# Nanobody side chains against a Kocuria phage head completion protein

The target is a phage head completion protein from Kocuria, possibly a single domain of it.

Target sequence: MSLRSAPRHTVTVTTVQRVPDGMGGYEDVEQPPVTRRCNVYPLSATERYELGLQAVTTYQVFDHEQQVDPGAGPWPGGNHTRITWDGRTFQQEGEPMVHTMSRRTSHQRIVMTALAAKAR

Starting nanobody, numbered sequentially along the chain: QVQLVESGGGLVQSGDSLRLSCTASGRDVSLMPKGWYRQAPGKRRELVADISFFGSAEYADSVKGRFTISRDNTKDTVYLQMNSLKPEDTAVYYCNAYDPTEERDYWGKGTQVTVSS

Co-folded model of the target and the binder:
């Protein structure tokens, strides 16, 4: 296993589902958090510029959980997803992308932006 | 385009120390993970040490406790401090940078390290 291809990080992914409240309305319910073994890197300056994210800490996440556990499902989060990593909270930007490195490997790639630290 | 220039190689005696430097240039090079590889005559190139953008380092078992990788992002330079050198450490040492977006490695031309008995 290459040091570059082995997962070096773990993130926690929390999705939110809108469910009926039994009164004709809806409530937002956080789903149980799940962990994903992955690699986290800074986003390139070019992509940050193209996405309008230059002023925000932005990382790309290469999800390796299905490579480590072939029975695992795909990345669970979409556009409205929180990610926790390194003691910090991030928001997922957009949908996961399929990123194929070779004919026998493919990964979902996620972009995430840091949320502001809580004020005191 | 990414360019990597190694320096600091040379001939030393067993037990000596040596410090390699690699200066990187190019777009986004400061964001890239960097590492040191080595290739001895008749052997395949092998990873020696790797350091992430975040400063996390990993080492081959054969060099743990003797070698230390570090980076100075203000100079786009990565270092390999090699202590307690052995004849088995004789090799050409290559600097590497990894672009995760393009999934591409960049290589320096290498610097020779020779450890005599």
């Amino acid at each position: 296993m290459s040091l570059r291809s082995a997962p070096r990080h773990t993130v926690t992914v929390t999705t939110v589902q809108r469910v009926p409240d039994g009164m004709g309305g809806y409530e937002d319910v956080e789903q149980p958090p799940v962990t994903r073994r992955c690699n986290v890197y800074p986003l390139s300056a070019t992509e940050r510029y193209e996405l309008g994210l230059q002023a925000v800490t932005t990382y790309q996440v290469f999800d390796h959980e299905q490579q480590v556990d072939p029975g695992a499902g795909p990345w669970p989060g979409g556009n409205h997803t929180r990610i926790t990593w390194d003691g910090r909270t991030f928001q997922q930007e957009g949908e996961p992308m399929v990123h194929t490195m070779s004919r026998r490997t493919s990964h979902q790639r996620i972009v995430m932006t840091a949320l502001a630290a809580k004020a005191r | 385009q990414v360019q990597l220039v190694e320096s600091g190689g040379g001939l030393v005696q067993s037990g000596d120390s040596l410090r390699l430097s690699c200066t990187a240039s190019g777009r986004d090079v400061s964001l890239m993970p960097k590492g040191w590889y080595r290739q001895a005559p008749g052997k395949r190139r092998e990873l020696v040490a790797d350091i992430s953008f975040f400063g996390s380092a990993e080492y081959a078992d054969s060099v743990k406790g003797r070698f230390t990788i570090s980076r100075d992002n203000t100079k786009d330079t990565v270092y390999l401090q090699m202590n307690s050198l052995k004849p088995e450490d004789t090799a050409v040492y290559y600097c590497n940078a990894y672009d995760p977006t393009e999934e591409r490695d960049y290589w320096g031309k290498g610097t020779q390290v020779t450890v005599s008995s």

All structures and binding effects here are model predictions, so experiments might show something different.

## The binder loops around target Tyr41 and Pro42

The first variant changes binder lysine 34 to phenylalanine and phenylalanine 53 to valine. Predicted binding is weaker than for the starting template. Lys34 only grazes target Arg4, while Phe53 rests against target Pro42. The variant has no reliable pose, but valine may be too short to cover the proline ring.

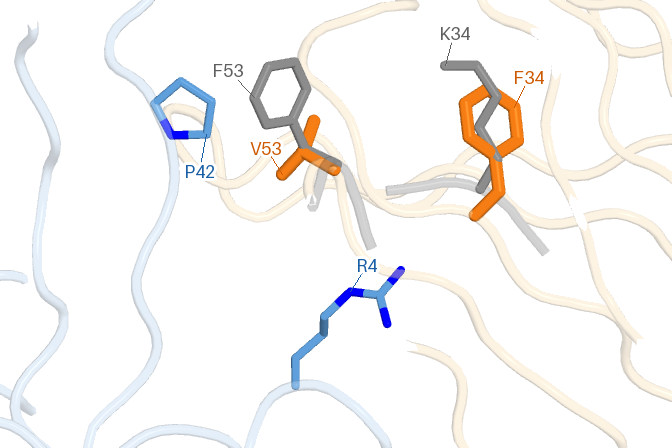
Phenylalanine 53 to valine and lysine 34 to phenylalanine near target Arg4 and Pro42, with old side chains gray, new ones orange and target residues blue. Dashes in these pictures mark polar contacts in a single prediction; the discussion ignores those that don't recur across predictions.

Changing aspartate 28 to glutamate, phenylalanine 54 to serine and proline 100 to valine brings a large predicted loss. In the template, Asp28 hydrogen-bonds to the backbone of target Ala45, Pro100 lies against target Tyr41, and Phe54 meets target Val40, Tyr59 and Trp85. No dependable pose remains. Serine on that hydrophobic patch is a natural suspect, though it is not tested alone.

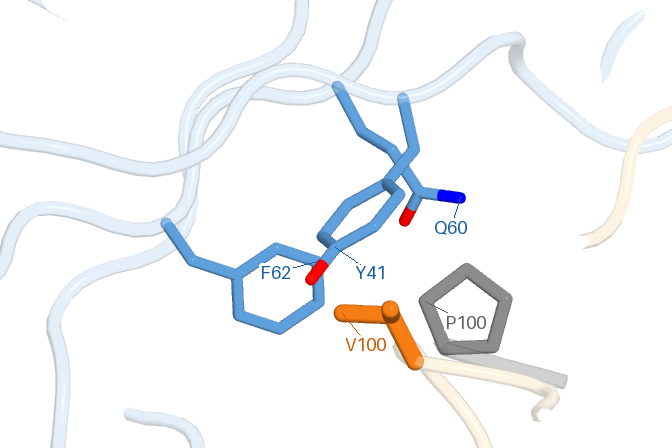
Proline 100 to valine, laid onto the template's pose, with target Tyr41, Gln60 and Phe62.

With proline 33 to asparagine and phenylalanine 54 to tyrosine, the variant comes out far behind in the prediction. Pro33 normally sits against target Tyr41, and both replacements bring polar groups to nonpolar contacts. That may be costly, but the new pose is too uncertain to confirm it.

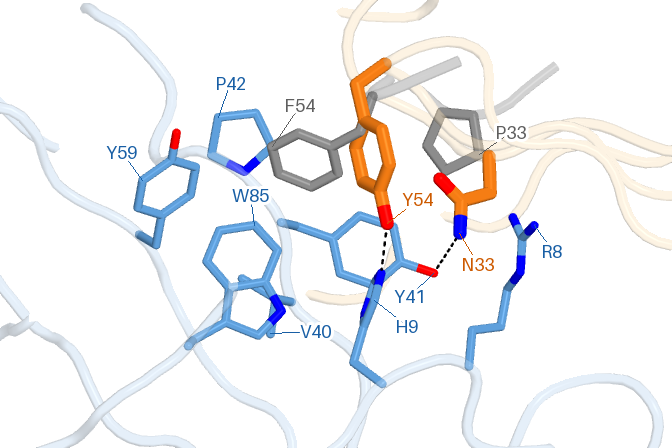
Phenylalanine 54 to tyrosine and proline 33 to asparagine, with target Val40, Tyr41, Pro42, Tyr59 and Trp85.

Leucine 31 to isoleucine with tyrosine 98 to histidine makes a much poorer predicted binder. Leu31 contacts target Pro42, and Tyr98 in CDR3 lies against target Arg4 and Tyr41. Histidine offers less ring surface to those side chains, although the variant cannot be placed reliably enough to show what is lost.

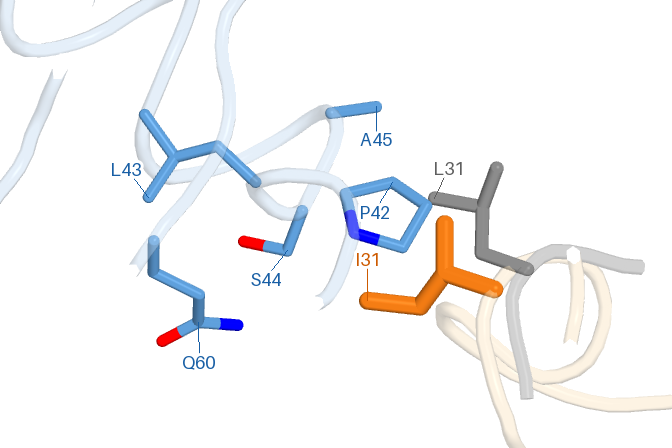
Leucine 31 to isoleucine beside target Pro42, Leu43, Ser44 and Ala45.

## CDR2 and CDR3 near target Arg4, Arg8 and His9

Aspartate 28 to asparagine with serine 52 to aspartate gives a predicted gain and becomes the template. Asn28 gives up the hydrogen bond to target Ala45 and only brushes target Ser44. Ser52 has no lasting contact, whereas Asp52 hydrogen-bonds to target His9. A carboxylate plausibly suits this basic stretch of the target, but the two replacements are not separated.

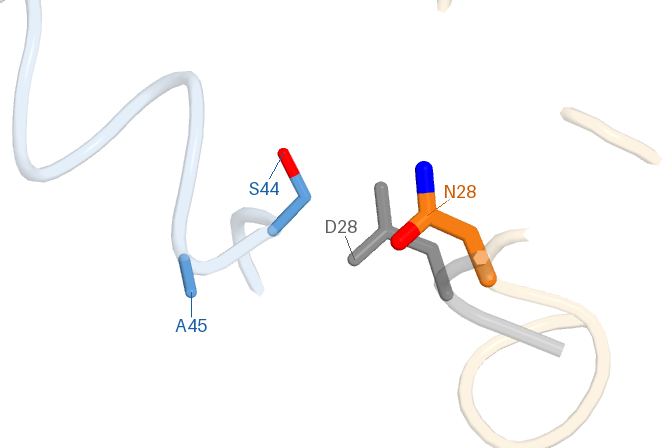
Aspartate 28 to asparagine beside target Ser44 and Ala45.

The next variant changes lysine 34 to tyrosine, aspartate 52 to serine and tyrosine 98 to histidine. Its predicted binding is far weaker, with no trustworthy pose. It removes the carboxylate that bonds to target His9, shrinks the ring against target Arg4, and replaces a lysine that skims that arginine. An aromatic at 34 and histidine at 98 have each accompanied an earlier loss.

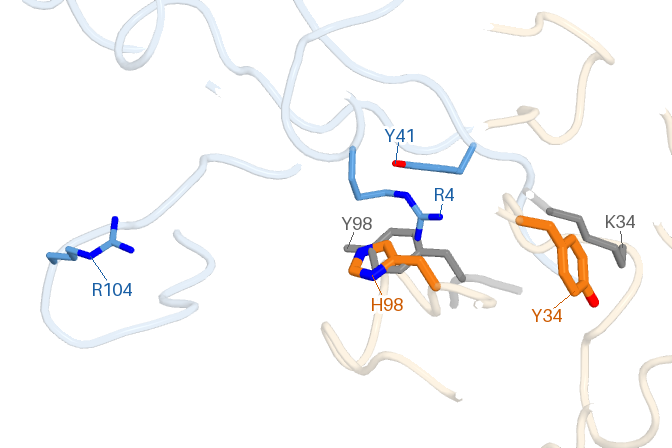
Tyrosine 98 to histidine and lysine 34 to tyrosine, with target Arg4, Tyr41 and Arg104.

Glutamate 58 to aspartate and tyrosine 98 to tryptophan together come out ahead in the prediction, and both carry forward. The shorter Asp58 retreats from target Arg8. In the current template Tyr98 contacts only target Arg4, while Trp98 also reaches target Tyr41 and Met101. Binder Pro100 gains target Phe62 as well. The extra packing may outweigh the polar links that disappear, including those from binder Asp50 and Asn96 to target Arg4.

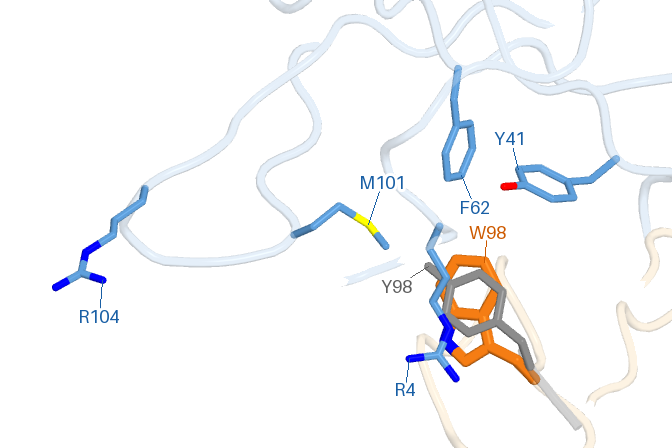
Tyrosine 98 to tryptophan among target Arg4, Tyr41, Phe62 and Met101.

Changing phenylalanine 53 to leucine, phenylalanine 54 to leucine and serine 56 to tyrosine produces a large predicted loss. Leu53 still meets target Pro42, and Tyr56 keeps the backbone hydrogen bond to target Arg8 while leaning on target His9. The striking difference is at 54. Phenylalanine spans target His9, Val40, Pro42, Tyr59 and Trp85, but leucine retains only Trp85, suggesting that this patch needs a broad, flat ring. Binder Thr101 also loses its bond to target Gln60.

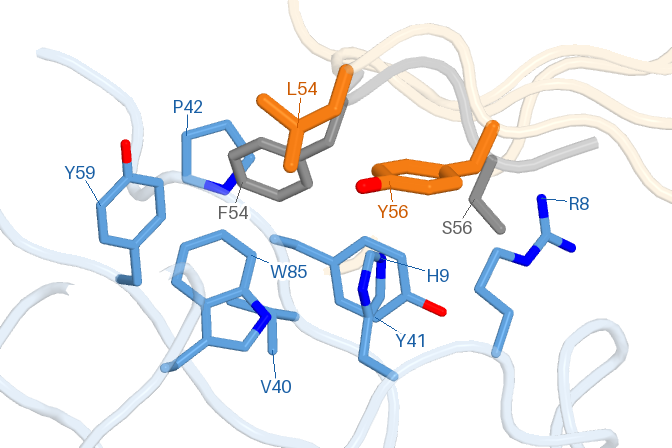
Phenylalanine 54 to leucine and serine 56 to tyrosine, with target Arg8, His9, Val40, Pro42, Tyr59 and Trp85.

A variant with asparagine 28 to glycine, aspartate 58 to glutamate and tryptophan 98 to histidine falls behind in the prediction. Gly28 loses only faint contacts, Glu58 returns to target Arg8, and binder Asp50 regains its salt bridge to target Arg4. His98, however, keeps target Arg4 without reaching Tyr41 or Met101. Every variant with histidine here loses ground, consistent with a preference for a larger ring.

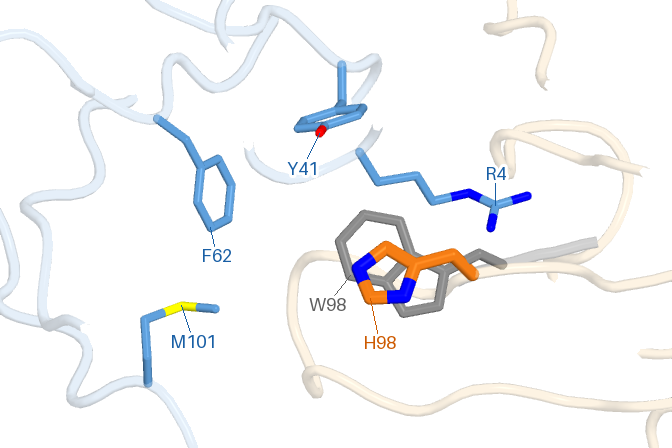
Tryptophan 98 to histidine, with target Arg4, Tyr41, Phe62 and Met101.

## Contacts with target Gln60, Pro42 and the N-terminal stretch

With serine 30 to glycine and threonine 101 to asparagine, predicted binding is stronger, so this is the new template. Neither residue at 30 holds a target contact, and Asn101 hydrogen-bonds to target Gln60 just as threonine does. These direct contacts do not explain the gain. The binder may settle differently, since its Asp50 now bonds to the backbone of target Leu3 and its Phe54 picks up target Tyr41, which Trp98 releases.

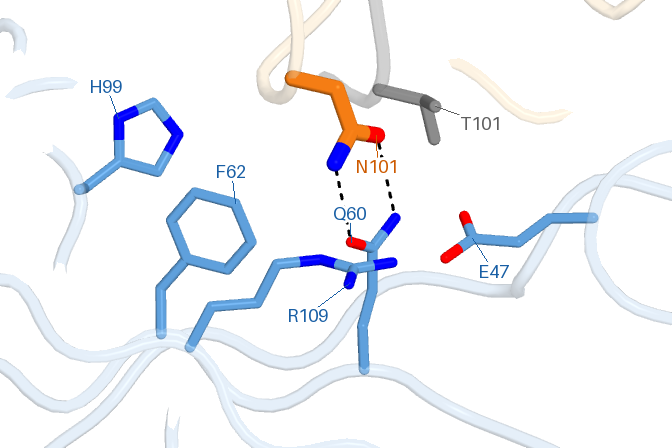
Threonine 101 to asparagine near target Glu47, Gln60, Phe62 and His99.

Aspartate 50 to asparagine with phenylalanine 53 to tryptophan yields a poorer predicted binder. Trp53 contacts target Pro42 as before, with no new partner. Neutral Asn50 trades the salt bridge with target Arg8 for a hydrogen bond and lets go of target Leu3. Binder Asp52 takes over the salt bridge but also leaves Leu3, so the compensation seems incomplete.

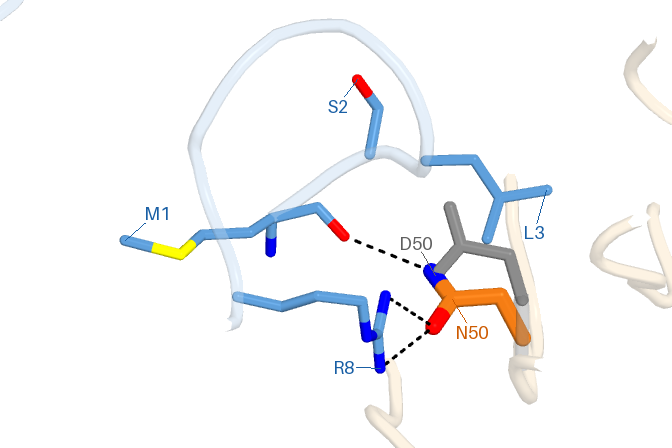
Aspartate 50 to asparagine beside target Met1, Ser2, Leu3 and Arg8.

Leucine 31 to isoleucine and tyrosine 59 to asparagine leave predicted binding about level, and the template stays. Ile31 preserves the contact with target Pro42, and binder position 59 has no steady partner either way. Since isoleucine is tolerated here, His98 looks the likelier cause of the earlier loss that included both.

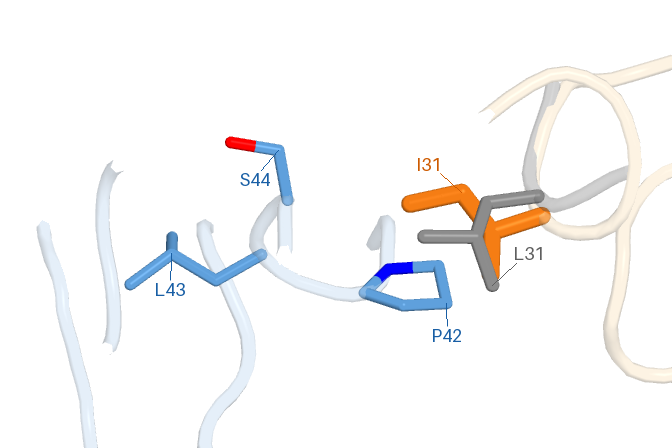
Leucine 31 to isoleucine with target Pro42, Leu43 and Ser44.

Predicted binding is weaker after changing aspartate 50 to tyrosine and aspartate 52 to glutamate. Tyr50 lies against target Arg4 and Arg8 but forfeits the salt bridge and the bond to the target Leu3 backbone. Glu52 keeps its charge yet loses the hydrogen bond to target His9, suggesting that length matters too. Binder Asp58 forms a salt bridge to target Arg8, apparently without making up the difference.

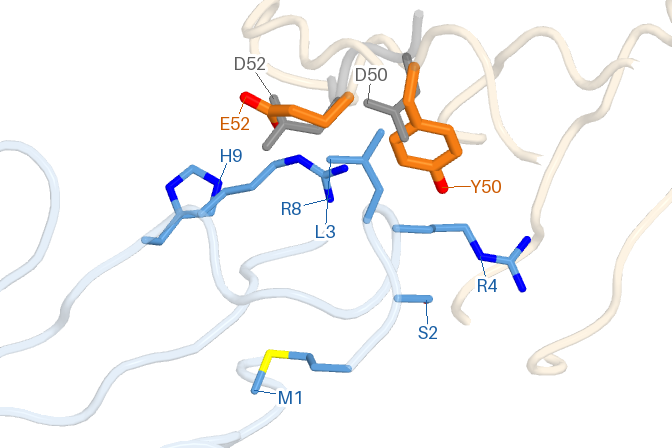
Aspartate 50 to tyrosine and aspartate 52 to glutamate, with target Leu3, Arg4, Arg8 and His9.

## The rim near target Met101, Ser44 and Arg8

Asparagine 28 to threonine with glutamate 103 to arginine makes no real difference to the prediction and is not kept. Thr28 drops a marginal contact with target Ser44. Arg103 lies against target Met101, as glutamate does, and adds a hydrogen bond to the backbone of target Thr100. Tolerance of a charge reversal suggests that this spot mainly uses the side chain's long stem.

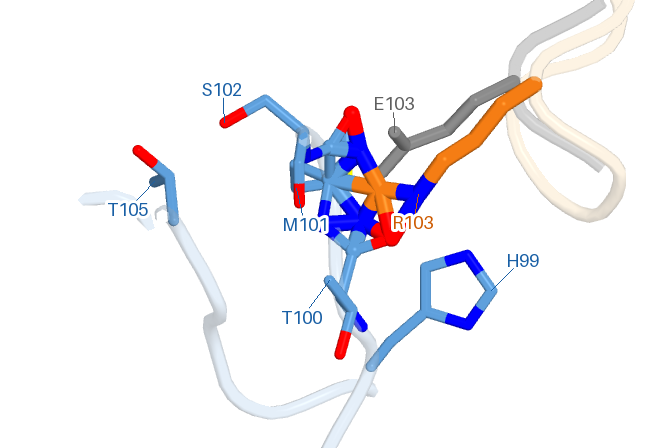
Glutamate 103 to arginine near target His99, Thr100, Met101 and Ser102.

Combining leucine 31 to isoleucine, serine 56 to alanine and arginine 104 to glutamate again ties with the template in the prediction, so nothing carries forward. Ile31 contacts target Ser44 as well as Pro42. Ala56 keeps the backbone bond to target Arg8, which needs no hydroxyl, and also nestles against that residue. Binder position 104 makes no persistent contact with either charge.

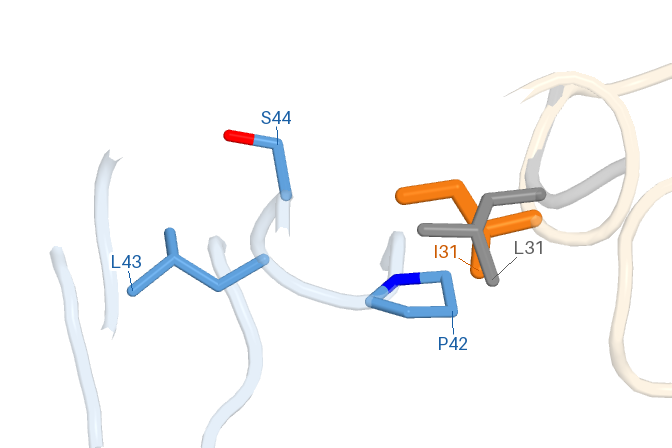
Leucine 31 to isoleucine alongside target Pro42, Leu43 and Ser44.

Leucine 31 to isoleucine, serine 56 to alanine and tyrosine 59 to asparagine together give a predicted gain, and all are kept. Ile31 and Ala56 make the same contacts as in the previous variant, and Asn59 has no steady one. New hydrogen bonds involving backbone atoms link binder Asp50, Pro100 and Glu103 to target Arg8, His99 and Ser102, respectively. Each replacement has already appeared in a neutral variant, so small effects may be adding up.

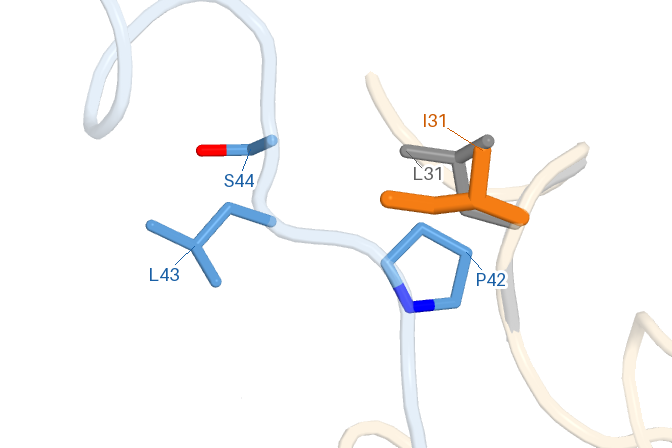
Leucine 31 to isoleucine, shown with target Pro42, Leu43 and Ser44.

## What this target wants from a binder

That variant is the best overall, with a confidently modelled interface and much stronger predicted binding than the start. It carries Asn28, Gly30, Ile31, Asp52, Ala56, Asp58, Asn59, Trp98 and Asn101.

Final sequence: QVQLVESGGGLVQSGDSLRLSCTASGRNVGIMPKGWYRQAPGKRRELVADIDFFGAADNADSVKGRFTISRDNTKDTVYLQMNSLKPEDTAVYYCNAWDPNEERDYWGKGTQVTVSS

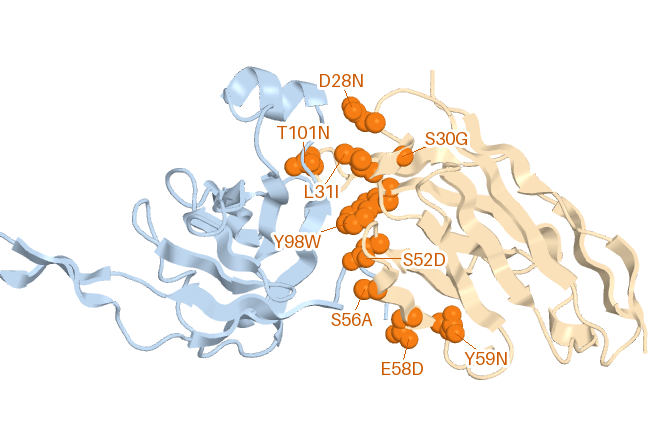
The final complex, with the target pale blue, the binder pale orange and side chains that differ from the start as orange spheres.

Most preferences are inferred from combined replacements. On the hydrophobic side, the predictions favor binder Phe54 across target Val40, Tyr41, Pro42, Tyr59 and Trp85. Binder Phe53 and isoleucine or leucine at 31 cover target Pro42, while binder Pro33 and Pro100 meet target Tyr41.

Along the target's basic N-terminal stretch, they favor short acidic side chains, with binder Asp50 facing target Arg8 and binder Asp52 facing target His9. Binder Trp98 provides a large ring against target Arg4, which also pairs with binder Asp105. A small residue at binder position 56 suffices for the backbone bond to target Arg8, and a neutral polar one at 101 suits target Gln60. Binder positions 28 and 103 look more forgiving.

The predictions argue against serine, leucine or tyrosine at binder position 54, histidine at 98, aromatics at 34, and removing the charge at 50. They also disfavor lengthening Asp52 or replacing Phe53, Pro33 or Pro100.